A minibinder for a Marinobacter acyl carrier protein

Target, acyl carrier protein from Marinobacter: MITEQQVKDAIIAAGIDVDVSTIGPQDDLGDHGIDSLDFFNLFLELEDVGGKKIPDEDIDKMNTIEAIIQFYAG

Starting binder, 71 residues: QEEEEERRRRRRAKARKIKESVKKSPALRELARRFFRRIIERRRRDGGAEAEEEIEALYELLDFIDELDNQ

Folding the sequences together gives this model.
């Protein structure tokens, strides 16, 4: 289980150049300039924090902070 | 357009980091392959110049991963 702040911290740790304070939890991350390479690096950080592999079917669905939180909530 | 050049430079740096990571871990290669193929499919439906640049970068990474797996 991870929090919205932990997701935002992971975005920063992934080296993504975005002001995380401007991202609402239901905002499409791609609309904030987060590209597919950014998403891959973000998922690497999240797997370290959450300790859980991301299934193929969930890769396309994790485009918002809320979706990421829900994935790790279980 | 200095913004576009900056964006492309950042993309290349991101790609380099991903290449280093997948060299170290077959599990990351499999994750990356699954991830990039799914994103390519989605971006193909979106269309546009930005999507095409992103797709091109993803194909380059898939190519690199395939070379590693064939060693």
């Amino acid at each position: 289980m991870i929090t919205e702040q932990q997701v935002k911290d992971a975005i920063i740790a992934a080296g993504i150049d975005v002001d995380v304070s401007t991202i609402g939890p239901q905002d499409d991350l791609g609309d904030h300039g987060i590209d597919s390479l950014d998403f891959f690096n973000l998922f690497l950080e999240l797997e370290d924090v959450g300790g859980k592999k991301i299934p193929d079917e969930d890769i396309d669905k994790m485009n918002t902070i809320e979706a990421i939180i829900q994935f790790y909530a279980g | 357009q200095e913004e576009e050049e900056e964006r492309r430079r950042r993309r290349r740096a991101k790609a380099r980091k991903i290449k280093e990571s997948v060299k170290k871990s077959p599990a990351l290669r499999e994750l990356a392959r699954r991830f990039f193929r799914r994103i390519i499919e989605r971006r193909r439906r979106d269309g546009g110049a930005e999507a095409e640049e992103e797709i091109e970068a993803l194909y380059e990474l898939l190519d690199f991963i395939d070379e590693l797996d064939n060693q």

The target site is a hydrophobic patch, including Leu37, Phe40, Phe43 and Ile59, flanked by Asp35, Ser36 and Asp38 on one side and Asp56 and Asp60 on the other. The binder lays nonpolar side chains from its first two helices on the patch, pairs basic ones with the aspartates, and reaches target Ser36 from its third helix. Nothing here is measured; all structures and effects on binding are model predictions. Each trial mutates the template, the best binder so far.

1. Leu28 to Phe in helix 2 and Leu61 to Met in helix 3 give an affinity estimated to be close to the template's. Phe28 rests against target Leu44, which the leucine only grazes, while Met61 gives up a faint contact with target Leu37. Neither mutation is kept.

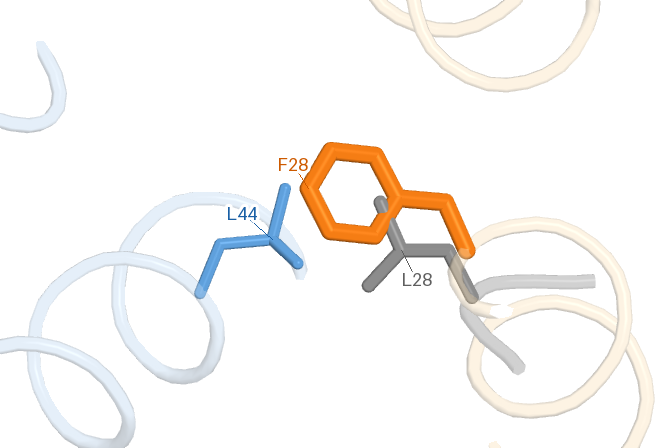
Leu28 to Phe beside target Leu44, with the old side chain gray, the new one orange and the target blue. Here and below, any dashes link polar atoms that lie close in one sampled model; only those that persist from model to model count as bonds in the text.

2. With Lys14 to Arg in helix 1 and Glu54 to Arg in helix 3, the predicted grip loosens. Arg14 preserves the salt bridges to target Asp35 and Asp38, but Arg54 loses the glutamate's hydrogen bonds to target Ser36, the likelier cost.

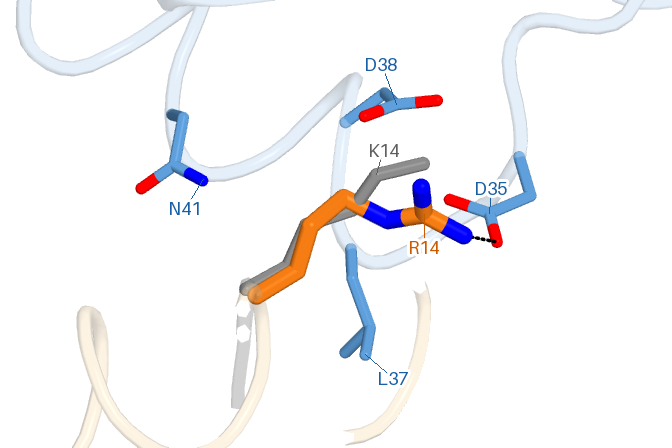
Lys14 to Arg, with target Asp35, Leu37 and Asp38.

3. A variant with Arg34 to Lys, Phe35 to Ile and Phe36 to Glu, all in helix 2, is predicted to engage the target far less strongly than the template. It cannot be placed reliably. Both original phenylalanines touch target Phe40, so a carboxylate there may be costly, though no mutation is isolated.

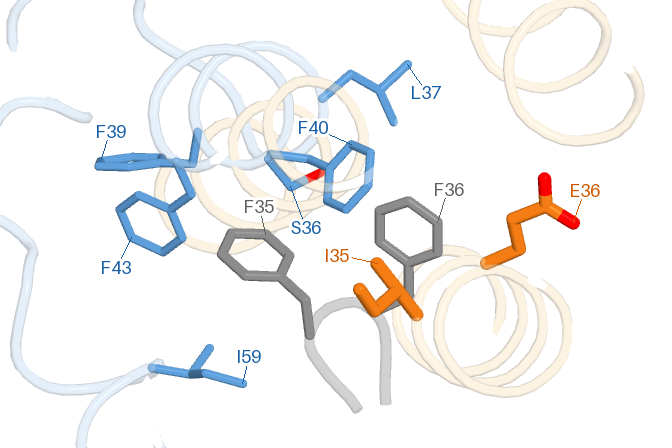
Phe35 to Ile and Phe36 to Glu, overlaid on the template's pose near target Phe39, Phe40 and Phe43.

4. After Arg11 to Lys in helix 1, with Ala32 to Gln and Arg38 to Gly in helix 2, computed affinity appears far lower. The binding geometry is uncertain. Glutamine may crowd target Phe40 where alanine fits, and glycine both removes the side chain that pairs with target Asp60 and tends to destabilize helices.

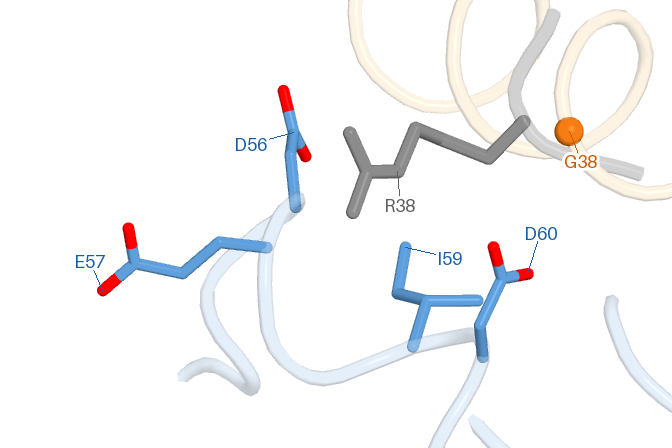
Arg38 to Gly, with target Asp56, Ile59 and Asp60.

5. Ile18 to Leu in helix 1 and Leu61 to Arg give an affinity estimated to be lower than the template's. Ile18 sits against target Leu37 and Phe40, and Leu61 brushes the same leucine. An altered shape or a new charge may suit this nonpolar surface poorly, but the variant has no dependable pose to show it.

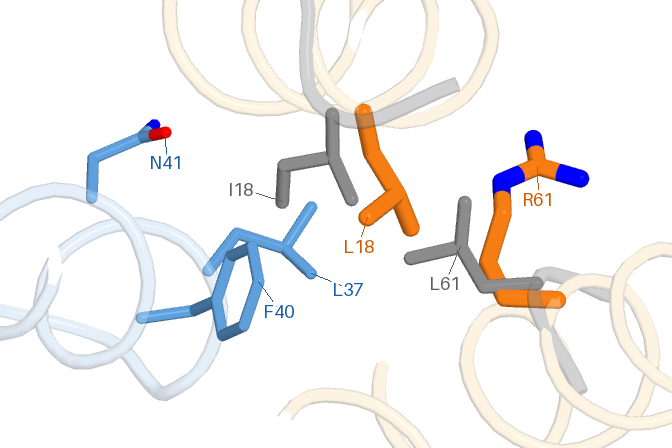
Ile18 to Leu and Leu61 to Arg, overlaid on the template's pose near target Leu37, Phe40 and Asn41.

6. With Arg34 to Trp and Glu54 to His, the modelled grip neither tightens nor loosens appreciably. Trp34 lies against target Asp56 without the former salt bridge, and His54 still hydrogen-bonds to target Ser36. The bridge seems dispensable, although new contacts, such as binder Leu58 on target Leu37, may compensate. The template stays.

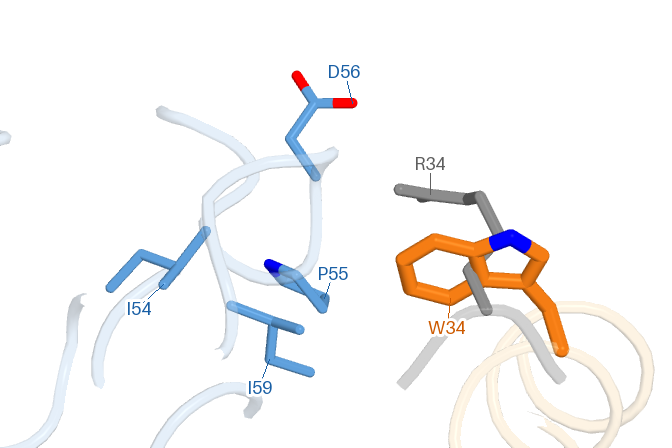
Arg34 to Trp, with target Pro55, Asp56 and Ile59.

7. The variant carrying Arg11 to His and Arg34 to His is expected to engage the target about as strongly as the template, and is not kept. His11 makes fuller contact with target Leu37, while His34 trades the salt bridge to target Asp56 for a hydrogen bond. Position 34 again seems tolerant.

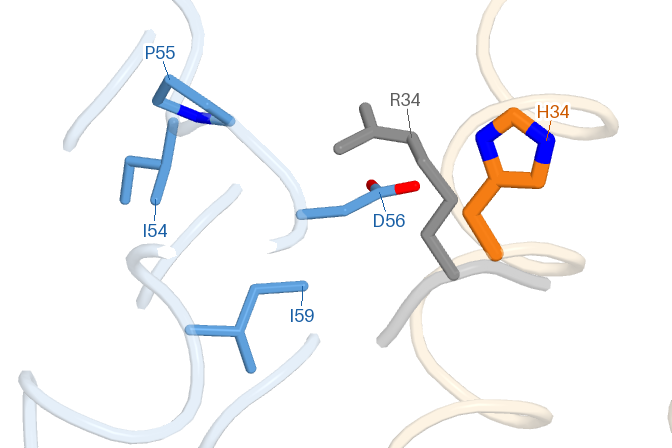
Arg34 to His, with target Pro55, Asp56 and Ile59.

8. After Ile18 to Val, Phe36 to Leu and Leu61 to Asp, predicted affinity appears lower. No trustworthy pose emerges. The smaller side chains at 18 and 36 may cover target Phe40 less well, and Asp61 would bring charge near target Leu37.

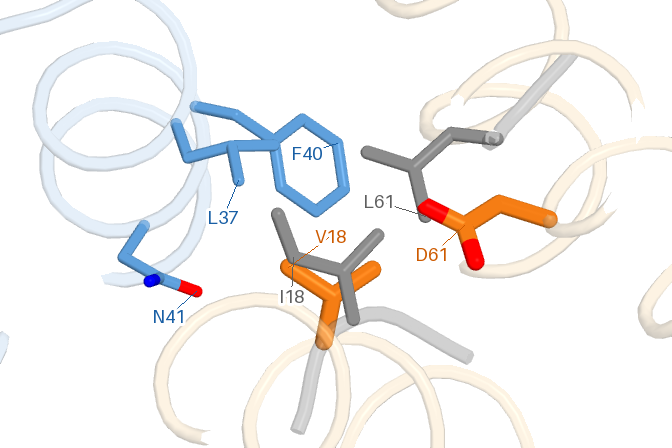
Ile18 to Val and Leu61 to Asp, with target Leu37, Phe40 and Asn41.

9. Leu31 to Ala and Arg42 to Ile, both in helix 2, give an affinity estimated to be far higher, and this variant becomes the template. Ala31 largely withdraws from target Phe40, while Ile42 settles against target Asp60, which the arginine hardly reaches. Binder Arg38 gains a hydrogen bond to the backbone of target Asp56, yet binder Arg34 and Arg38 both lose their salt bridges. The helix may seat better, but the contacts do not explain so large a gain or assign it to either mutation.

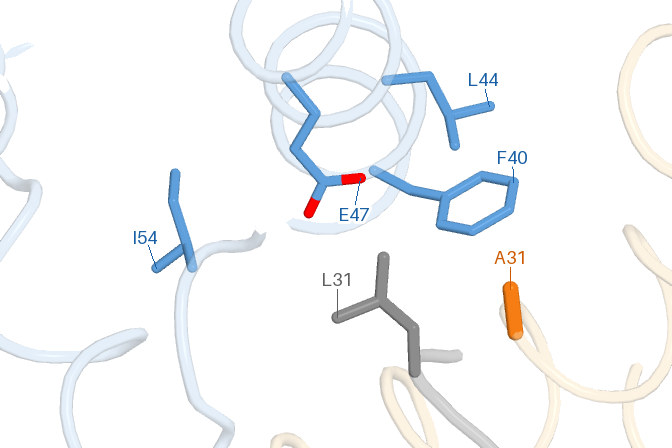
Leu31 to Ala, with target Phe40, Leu44 and Glu47.

10. With Arg11 to Asn, Leu28 to Ile and Glu54 to Ile, the predicted grip loosens. Asn11 lies against target Leu37, but Ile28 loses the leucine's hold on target Phe40 and Leu44, and the nonpolar Ile54 side chain cannot hydrogen-bond to target Ser36. Either loss could be responsible.

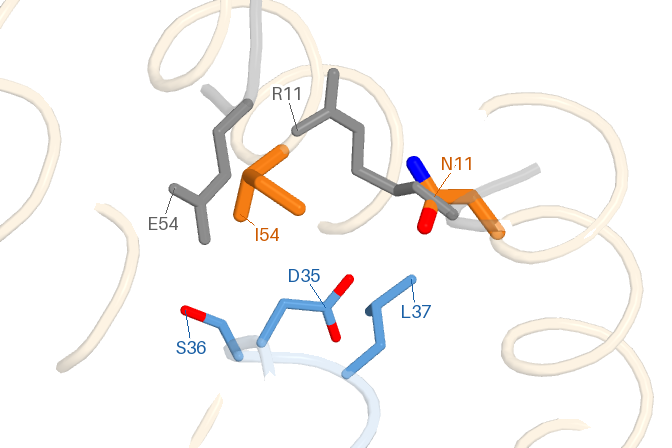
Glu54 to Ile and Arg11 to Asn, with target Asp35, Ser36 and Leu37.

11. A variant with Ile18 to Thr, Ile42 to Ser and Glu54 to Gln is predicted to engage the target far less strongly. Thr18 keeps target Phe40 and hydrogen-bonds to Asn41, but leaves Leu37. Ser42 and Gln54 make no lasting contact, abandoning target Asp60 and Ser36. Smaller, polar replacements for the isoleucines plausibly sacrifice useful packing.

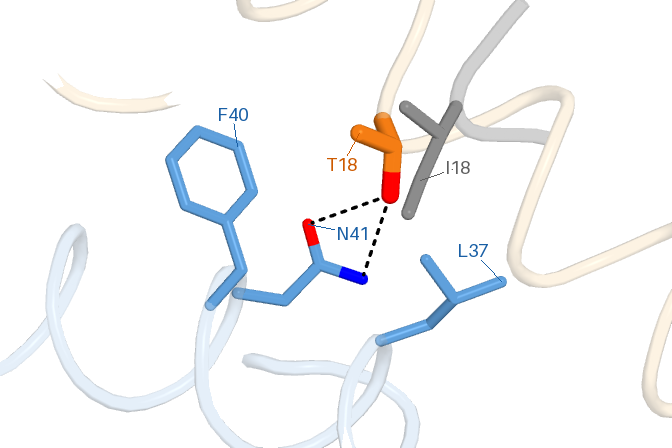
Ile18 to Thr, with target Leu37, Phe40 and Asn41.

12. After Leu28 to Val and Arg38 to Pro, computed affinity seems about the same, and the template stays. Val28 retains target Leu44 but not Phe40. Pro38 still touches target Asp56 and Ile59, without the backbone hydrogen bond. Proline usually strains a helix; a new salt bridge from binder Arg34 to target Glu47 may offset this.

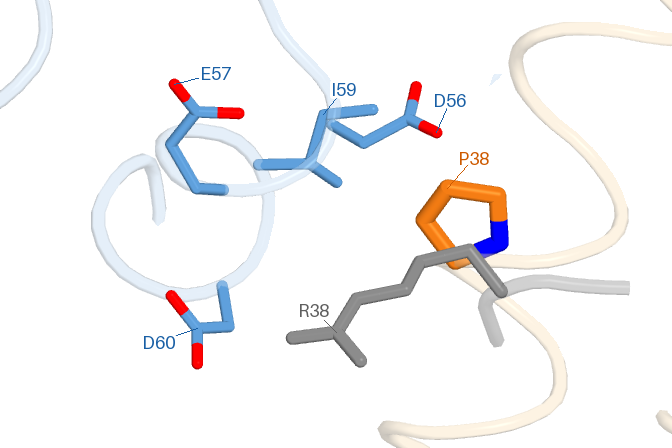
Arg38 to Pro, with target Asp56, Ile59 and Asp60.

13. Phe35 to Ile and Ile39 to Leu in helix 2, with Glu54 to Gln, give an affinity estimated to be higher, and all three enter the template. Ile35 keeps target Phe40 and Phe43 while releasing Phe39 and Ile59, and Leu39 remains against target Ser36. Gln54 hydrogen-bonds to that serine's backbone as well as its side chain and lies against target Asp35, where a neutral amide may suit better than an acid. Binder Arg11 gains a salt bridge to this aspartate. Ile35 and Gln54 also occur in the much poorer variants of trials 3 and 11, respectively, so the accompanying mutations evidently matter.

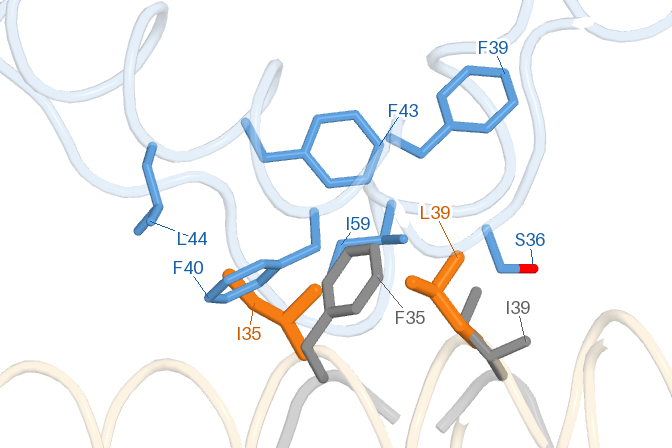
Phe35 to Ile and Ile39 to Leu, with target Ser36, Phe40 and Phe43.

14. With Glu2 to Arg and Ser21 to Ala in helix 1, the modelled grip is essentially unchanged. Neither position has a lasting target contact before or after, and neither mutation is kept.

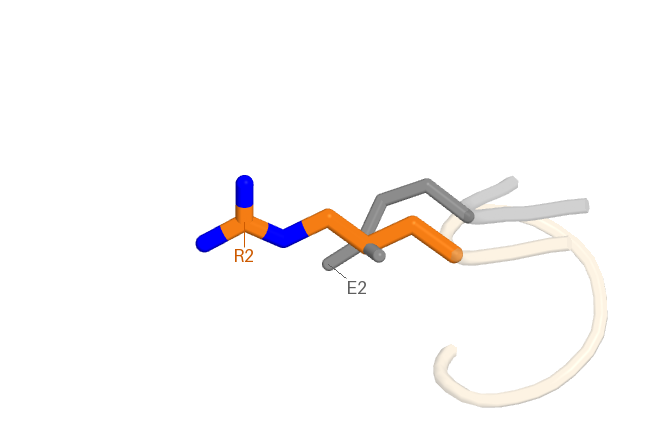
Glu2 to Arg, with no target residue near enough to draw.

15. A variant with Lys17 to Val in helix 1 and Arg43 to Tyr in helix 2 is expected to engage the target less strongly. Position 17 has no regular partner either way. Tyr43 presses on target Ser36 and hydrogen-bonds to its backbone, replacing the arginine's bond, while binder Leu39 loses contact with that serine. The ring may crowd its neighbor, though valine's low helix propensity could also contribute.

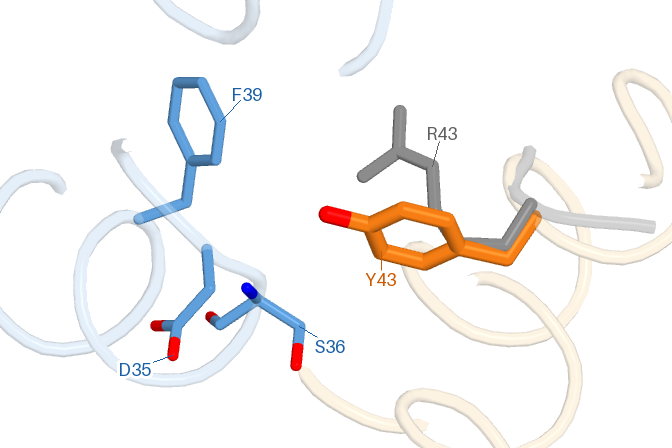
Arg43 to Tyr, with target Asp35, Ser36 and Phe39.

16. After Leu28 to Lys and Phe36 to Leu, predicted affinity appears lower. Lys28 exchanges nonpolar contact with target Leu44 for a salt bridge to Asp48, and Leu36 stays on target Phe40. Binder Arg11 and Arg34 lose their bridges to target Asp35 and Asp56, respectively. The new ion pair apparently fails to repay these losses.

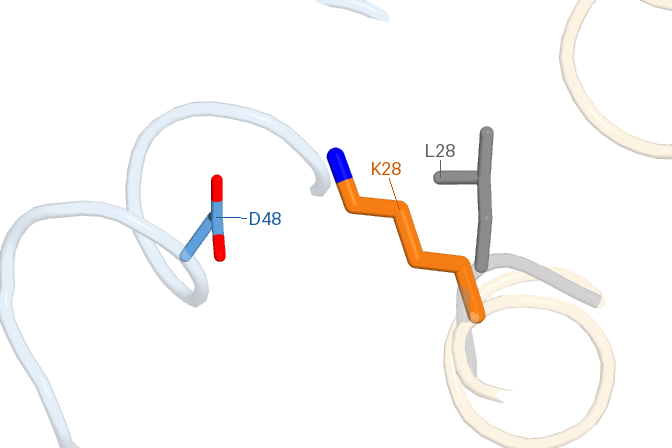
Leu28 to Lys near target Asp48, with the old binder overlaid on the new pose.

The best design is that of trial 13, predicted to bind far better than the start, with a confidently modelled interface. It carries Leu31 to Ala, Phe35 to Ile, Ile39 to Leu, Arg42 to Ile and Glu54 to Gln.

Final binder: QEEEEERRRRRRAKARKIKESVKKSPALREAARRIFRRLIEIRRRDGGAEAEEQIEALYELLDFIDELDNQ

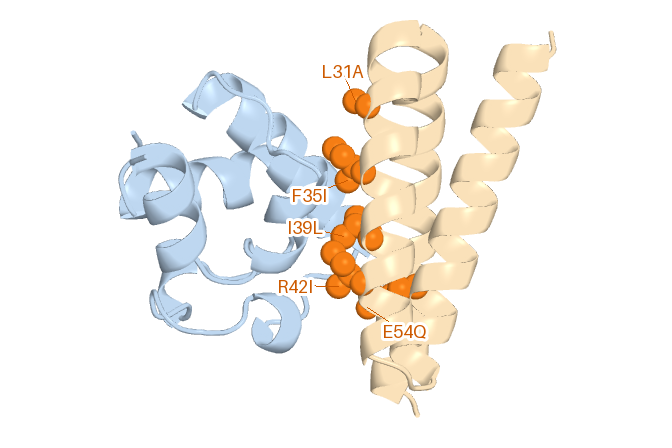
The final complex, with the target pale blue, the binder pale orange and side chains that differ from the start as orange spheres.

The predictions favor a nonpolar center, with binder Ile18, Leu28, Ala32, Ile35 and Phe36 covering target Leu37, Phe40, Phe43 and Leu44. More bulk is not always preferred: the largest gain pairs a small Ala31 with Ile42, which finally rests on target Ile59 and Asp60. Position 54 is best given a hydrogen-bonding partner for target Ser36, such as glutamine, alongside binder Leu39 and Arg43. Basic residues line the rim, with binder Arg11 and Lys14 facing the target's Asp35 and Asp38 edge, and binder Arg34, Arg38 and Arg45 facing its Glu47, Asp56 and Asp60, although 34 and 38 accept some replacements.

Because the mutations come in groups, the cautions are inferences. The predictions disfavor losing the hydrogen bond from position 54, replacing Ile18 or Phe36, and introducing charge at 28 or 61; Gln32, Gly38, Ser42 and Tyr43 likewise appear only in binders predicted to be weaker.